Antibody Fv design against the cyclin-dependent kinases regulatory subunit

Target, the cyclin-dependent kinases regulatory subunit from Sauria: MAHKQIYYSDKYDDEEFEYRHVMLPKDIAKLVPKTHLMSESEWRNLGVQQSQGWVHYMIHEPEPHILLFRRPLPKKPEK

Starting Fv, with heavy chain (HC) and light chain (LC) each numbered sequentially: VH: QVQLVQSGAEVKKPGASVKVSCKAFGYTSSFYFIHWVRQAPGQGLEWVGWILFLTGVKNYAQKFQGRVTMTRDTSISTAYMELSRLRSDDTAVYYCARNGIFSTPLYIWGQGTMVTVSS VL: DIQMTQSPSSVSASVGDRVTIACRASESVGNKLNWYQQRPGKAPQLLIYAASTLQSGVPSRFSGSGSGTDFTLTINSLQPEDFATYYCQQDLGYKGTFGGGTKLEIK

Modelled complex:
Amino acid sequence: MAHKQIYYSDKYDDEEFEYRHVMLPKDIAKLVPKTHLMSESEWRNLGVQQSQGWVHYMIHEPEPHILLFRRPLPKKPEK
Amino acid sequence: QVQLVQSGAEVKKPGASVKVSCKAFGYTSSFYFIHWVRQAPGQGLEWVGWILFLTGVKNYAQKFQGRVTMTRDTSISTAYMELSRLRSDDTAVYYCARNGIFSTPLYIWGQGTMVTVSS
Amino acid sequence: DIQMTQSPSSVSASVGDRVTIACRASESVGNKLNWYQQRPGKAPQLLIYAASTLQSGVPSRFSGSGSGTDFTLTINSLQPEDFATYYCQQDLGYKGTFGGGTKLEIK
């Protein structure tokens, strides 16, 4: 069976956070916990590759293969 | 088949507010962006902003910051755009549109809602 | 903010002609460039996404090309139903910025 690639969305933001969603292939998606938000080591062990600071912040139970990440926006310089 | 159905035409006076609704039918996923795009008579398309339907995260074009509010009600599959302090150059057709799960193009469009602002 | 510039703003052409429409982004958008057709009084319809991929149901006379900053929509053998306004749109970062449009008129 051929593996599909992990899809990484573009980043998008609001006033406080930047966000990204990641879509897992079906075979990897079966390994996603349904009962807790994953730690960095857990989602890296699934093969997700992204910079530090991303937090798995929400489980969308009907579509567990879509991982929802956010991290704080960089502090703005005061002027 | 997924479709977006918008509320009916509105006539408003300057200084008022308008709230346009966009109801989604026939979809199986709540993970999508609802974009709002307007078009003044005889003019091009102008992006107003989006709301991520599942989470309520939103992003507005800078031109509309402070005047636009986008919300949604997940229980009735409906997104809303409210524009306040209306002026005559806000007269336009307002479209809602959505992307797919895997891609960003706006492949599903509502029928448009004409908002007329006149004194 | 990425700005999108379309040219020409209008073009007159005859049925059977080949028409090209250009779109330029102020900075690279990779292949995140879409084309829409809008007939008078109708909502826009997606024609092409990811620079060159035809949306389902779009006739093969439409094609898109380009990457980075420079993109082209081509209509081969123009048909009567193709007289409409065409918009490019970049969707990098989900912003949805549109070009100014190109009105295609019958000569």

All structures and binding effects were computed, not measured.

Candidate 1 combined HC F31Y in CDR-H1 with LC Y94R in CDR-L3. F31 had rested against target H21, I66 and L68, and Y94 against target D10 and Y12. Upon substitution, the complex was predicted to form less readily. Y31 added target H60 and E63, but HC S29 lost its hydrogen bond to E63, and R94 only grazed Y12. Either loss could have been responsible.

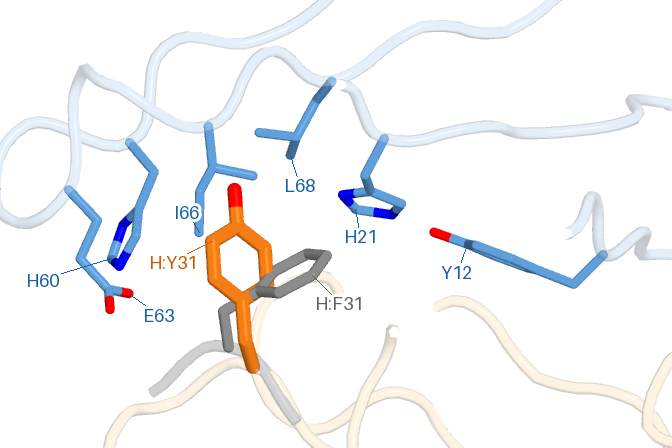
HC F31Y near target H21, E63 and I66, with the old side chain gray, the new one orange and target residues blue. Dashes in these pictures mark polar contacts in a single prediction; some don't hold up in repeat predictions, and the text doesn't count them.

Candidate 2 carried HC I101E and S103D in CDR-H3. I101 had touched target I66, while S103 had no steady partner. With both in place, predicted binding was stronger, and this became the running best. E101 made no lasting contact, but D103 hydrogen-bonded to target Y7 and H21. Its carboxylate probably reached donors that the shorter serine could not, although neither substitution was tested alone.

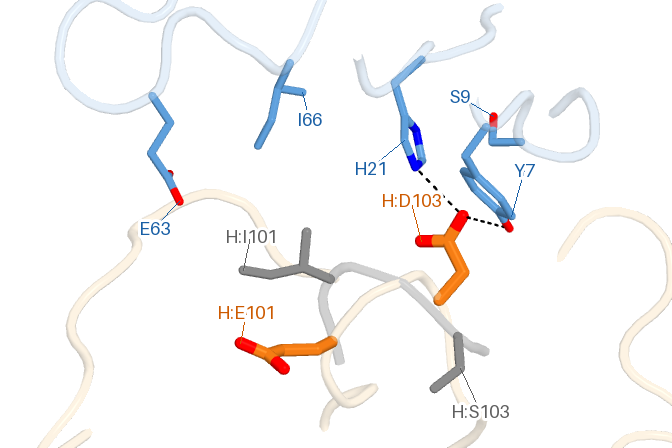
HC S103D and I101E with target Y7, H21 and I66.

Candidate 3 made HC F33E, W50M and F102H, one in each HC CDR. F33 and W50 had contacted target Y12, and F102 target M23. The set was predicted to be highly unfavorable for binding. E33 and M50 lost Y12, H102 lay against target Y7, and HC N59 lost its hydrogen bonds to target D13. Removing two aromatic partners of Y12 was a likely cause.

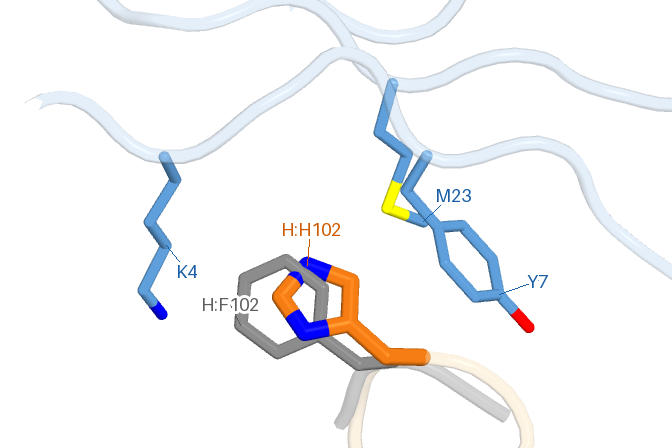
HC F102H with target K4, Y7 and M23.

Candidate 4 paired HC T55W in CDR-H2 with LC K32N in CDR-L1. T55 had brushed target Y57 and M58, and K32 had formed a salt bridge with target D10. The pair was a large predicted loss for binding. No reliable pose emerged, so blaming the lost charge or the added bulk remained conjecture.

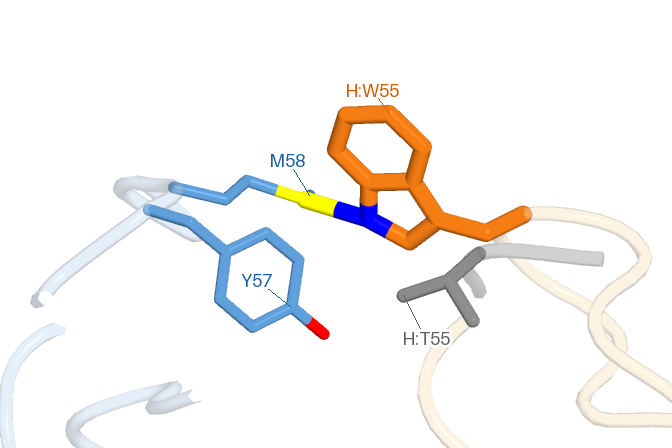
HC T55W with target Y57 and M58.

Candidate 5 comprised HC S29F, HC L52E and LC G93N. S29 had hydrogen-bonded to target E63, L52 in CDR-H2 had contacted target Y12, and G93 had skimmed target D10 to Y12. Modelled binding afterward was weaker. F29 traded the hydrogen bond for contact with target H60, E52 left Y12, and N93 stayed peripheral. A carboxylate probably made a poor replacement for leucine against a ring.

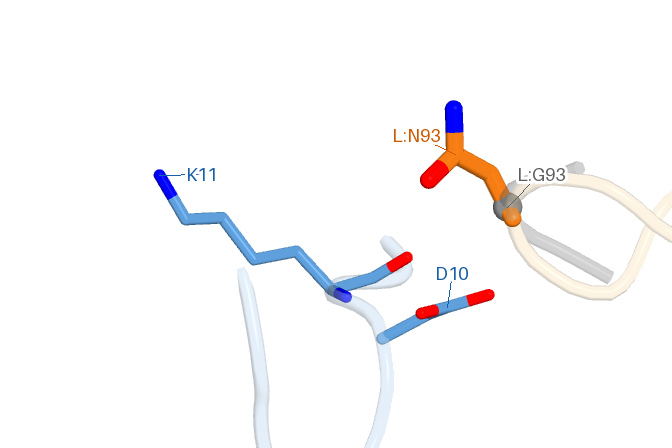
LC G93N with target D10 and K11.

Candidate 6 carried HC F31A and L54T. F31 had covered target H21, I66 and L68, and L54 target M58 and H60. Introducing them was predicted to lower binding sharply. A31 kept only I66, and T54 only H60. Neighboring residues gained contacts, but the smaller side chains apparently left this largely hydrophobic surface underfilled.

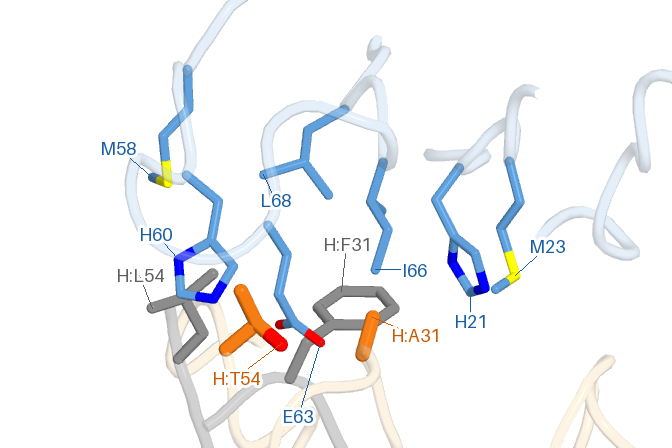
HC F31A and L54T with target H21, M58, H60, I66 and L68.

Candidate 7 joined HC D103T to LC Y94S. D103 had bonded to target Y7 and H21, and Y94 had lain against target D10 and Y12. Upon these substitutions, the modelled complex formed less readily. T103 touched Y12 but made neither bond, and S94 had only glancing contacts. Losing both the carboxylate and the ring plausibly contributed.

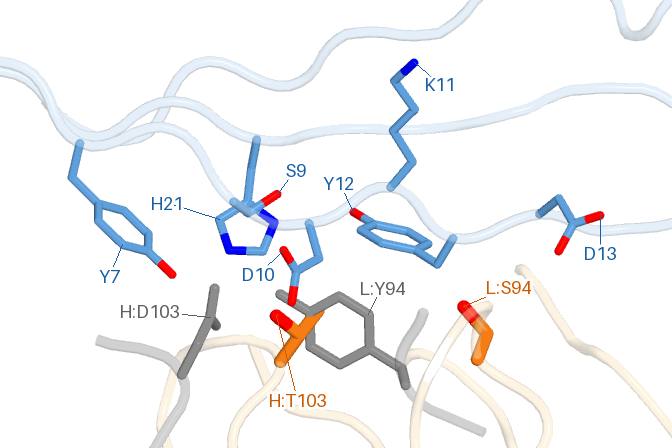
LC Y94S and HC D103T with target Y7, D10, Y12 and H21.

Candidate 8 made HC F33T and D103I, where F33 had met target Y12 and D103 target Y7 and H21. With these in place, computed binding was much weaker than for the running best. T33 had no steady partner, and I103 merely leaned on Y7. An isoleucine side chain cannot hydrogen-bond, which probably compounded the lost ring contact.

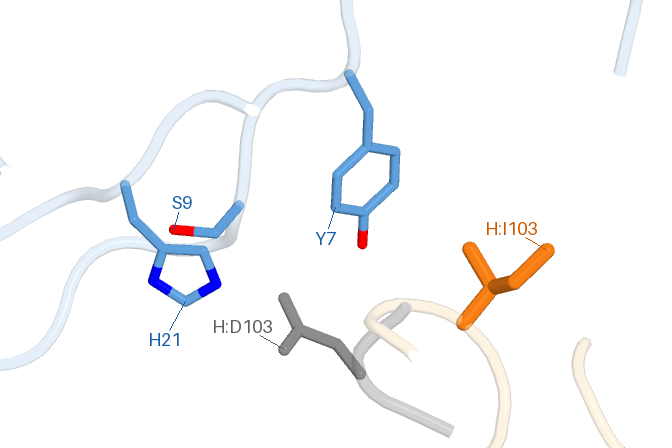
HC D103I with target Y7, S9 and H21.

Candidate 9 combined HC L52F with LC Y94N. Both old residues had touched target Y12, and Y94 also target D10. The combination was predicted to be very unfavorable for binding. F52 kept Y12 and added target H21, but N94 disengaged, HC D103 lost both hydrogen bonds, and HC E101 sat near the like-charged target E63. The larger residue at HC 52 may have displaced CDR-H3.

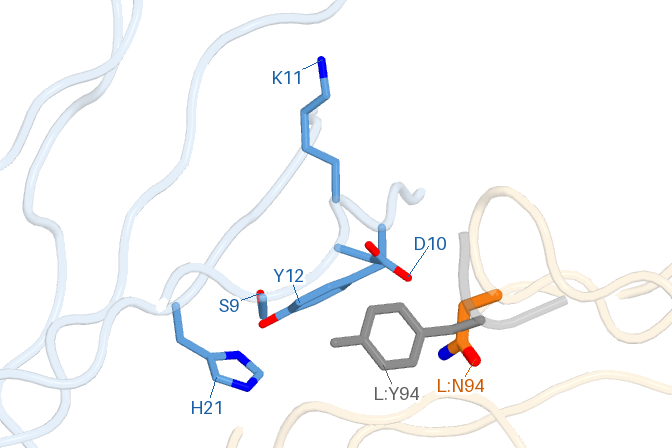
LC Y94N with target D10, K11 and Y12.

Candidate 10 comprised HC F31I, HC W50Y and LC Y94F. F31 had contacted target H21, I66 and L68, W50 target Y12, and Y94 target D10 and Y12. Together they were a predicted gain for binding and were carried into the new running best. I31 kept H21 and I66, F94 kept both partners, and Y50 made only light contact. HC F33 gained H21, HC L54 moved from target M58 to L68, and the HC S30 backbone bonded to target E63. A compact hydrophobe at HC 31 may have let its neighbors settle, but no substitution could be credited individually.

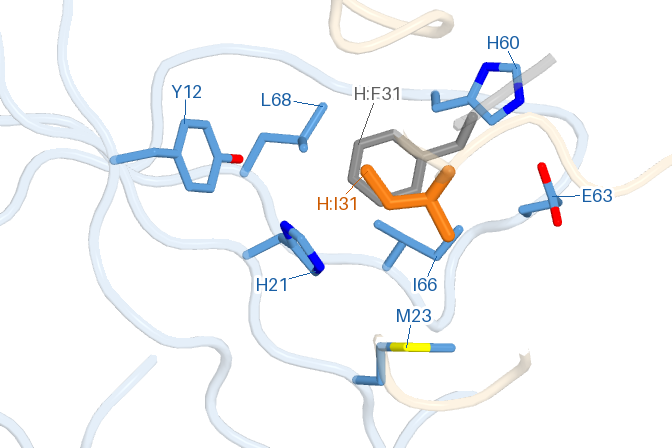
HC F31I with target H21, I66 and L68.

Candidate 11 carried HC I31Q, HC L54S and LC K32Y. I31 had touched target H21 and I66, L54 target H60 and L68, and K32 had paired with target D10. Predicted binding afterward was far weaker. The Fv could not be placed with confidence, so contacts gave no explanation, though losing two hydrophobes and a charge was a plausible one.

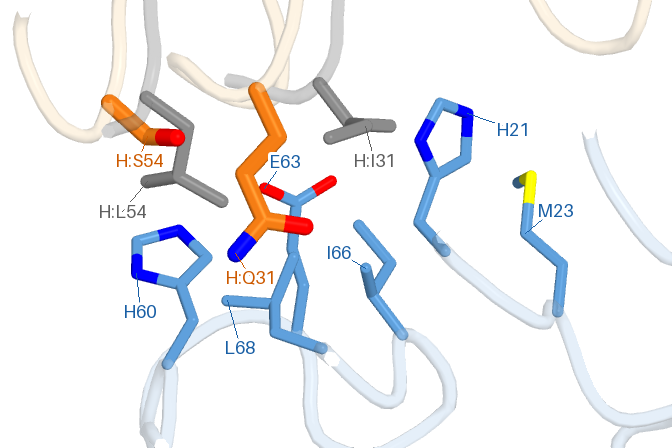
HC I31Q and L54S, laid onto the earlier design's pose, with target H21, H60, I66 and L68.

Candidate 12 paired HC F33E with LC G93Y. F33 had contacted target Y12 and H21, while G93 had grazed target K11 and Y12. Introducing the pair lowered computed binding. Y93 settled against K11, but E33 held neither partner, and HC D103 lost target Y7 and H21. The new contact apparently could not offset these losses.

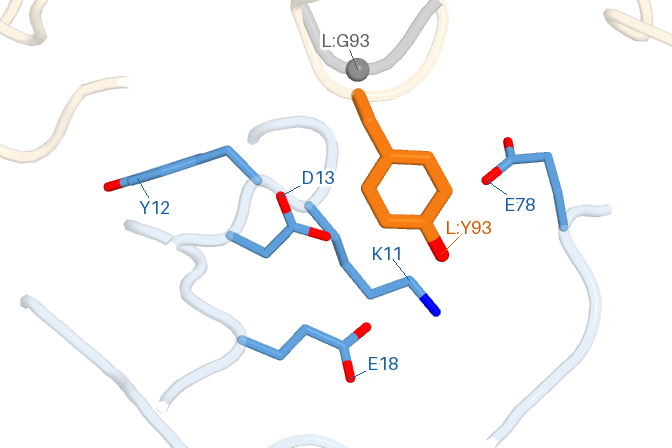
LC G93Y with target K11, Y12 and D13.

Candidate 13 made HC T55W, HC N59H and LC F94R. T55 had touched target M58 and L68, N59 had bonded to the target D13 backbone, and F94 had met target D10 and Y12. Upon substitution, the complex was predicted to form far less readily. W55 added target H60, H59 bonded to the D13 side chain, and R94 kept only Y12. HC F33 and D103 both lost target H21, and HC L54 lost L68, suggesting that the new side chains disturbed the surrounding fit.

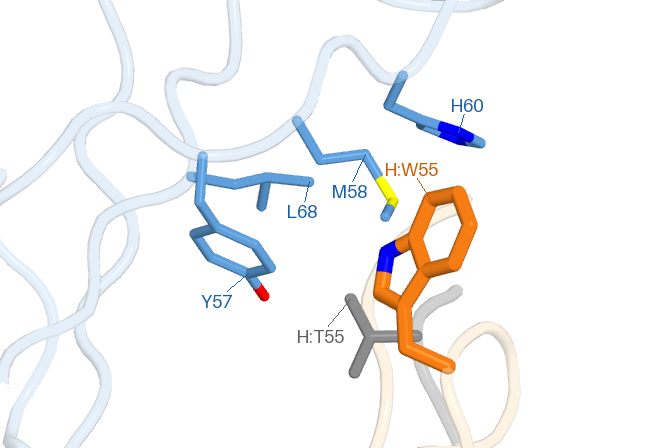
HC T55W with target M58, H60 and L68.

Candidate 14 combined HC F33L, HC D103T and LC K95T. F33 had contacted target Y12 and H21, D103 target Y7 and H21, and K95 had formed a salt bridge with target D13. With all three in place, modelled binding was far weaker than for the running best. L33 and T95 had no stable contacts, and T103 scarcely reached Y7. The losses in packing, hydrogen bonding and charge pairing probably added up.

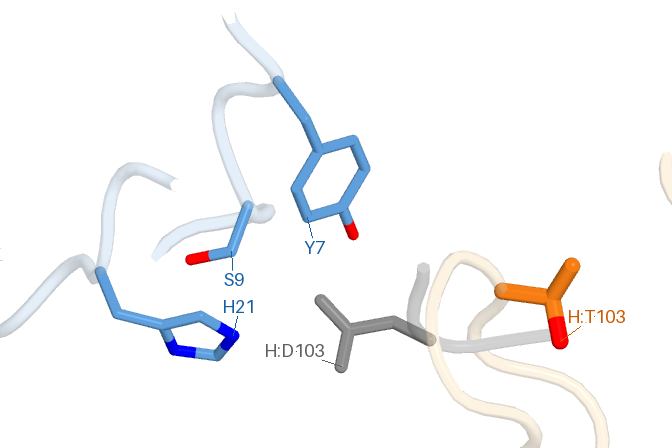
HC D103T with target Y7, S9 and H21.

Candidate 15 carried HC S30K, V57W and D103V. S30 had hydrogen-bonded to target H60 and E63, V57 had touched target Y19, and D103 had bonded to target Y7 and H21. The set was predicted to be strongly unfavorable for binding. Without a trustworthy pose, crowding and lost hydrogen bonds were only possible explanations.

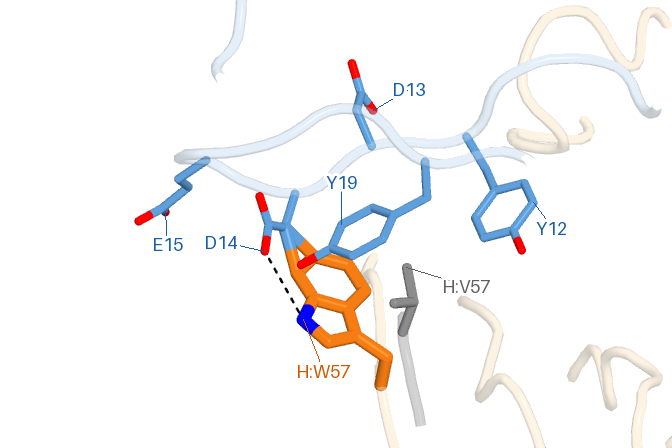
HC V57W with target D13, D14 and Y19.

Candidate 16 made HC F33K and D103N. F33 had rested on target Y12 and H21, and D103 had bridged target Y7 and H21. The pair was a large computed loss for binding. K33 kept Y12, and N103 bonded to Y7 while touching target S9 and D10. Neither held H21, which suggested that contact with this histidine mattered.

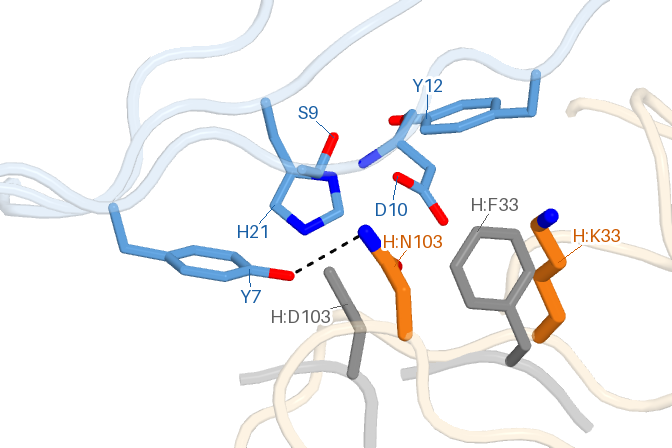
HC D103N and F33K with target Y7, Y12 and H21.

Candidate 10 was the best overall, carrying HC F31I, W50Y, I101E and S103D with LC Y94F. Its interface was modelled with confidence, and its predicted binding was far better than that of the starting Fv.

Final Fv: VH: QVQLVQSGAEVKKPGASVKVSCKAFGYTSSIYFIHWVRQAPGQGLEWVGYILFLTGVKNYAQKFQGRVTMTRDTSISTAYMELSRLRSDDTAVYYCARNGEFDTPLYIWGQGTMVTVSS VL: DIQMTQSPSSVSASVGDRVTIACRASESVGNKLNWYQQRPGKAPQLLIYAASTLQSGVPSRFSGSGSGTDFTLTINSLQPEDFATYYCQQDLGFKGTFGGGTKLEIK

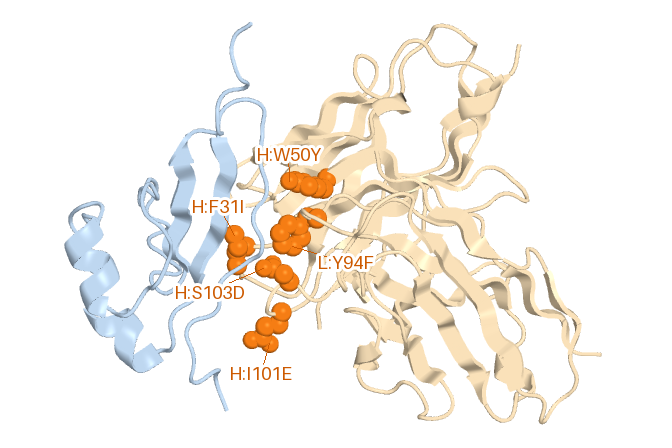
The whole final complex, with the target pale blue, the binder pale orange and side chains that differ from the start as orange spheres.

Because substitutions always came in groups, preferences at single positions remained inferences. Over the target's strand residues H21, M23, I66 and L68, the predictions favored hydrophobic side chains: isoleucine at HC 31, leucine at HC 54 and phenylalanine at HC 102. Around target Y12 they favored aromatic rings at HC 33 and LC 94, the latter needing no hydroxyl, and leucine at HC 52.

Among polar contacts, they favored aspartate at HC 103 to bridge target Y7 and H21, lysines at LC 32 and 95 opposite target D10 and D13, and serines at HC 29 and 30 beside target E63 and H60. They disfavored candidates that removed those rings or charges, put tiny or polar residues at HC 31 and 54, or added tryptophan at HC 55 or 57.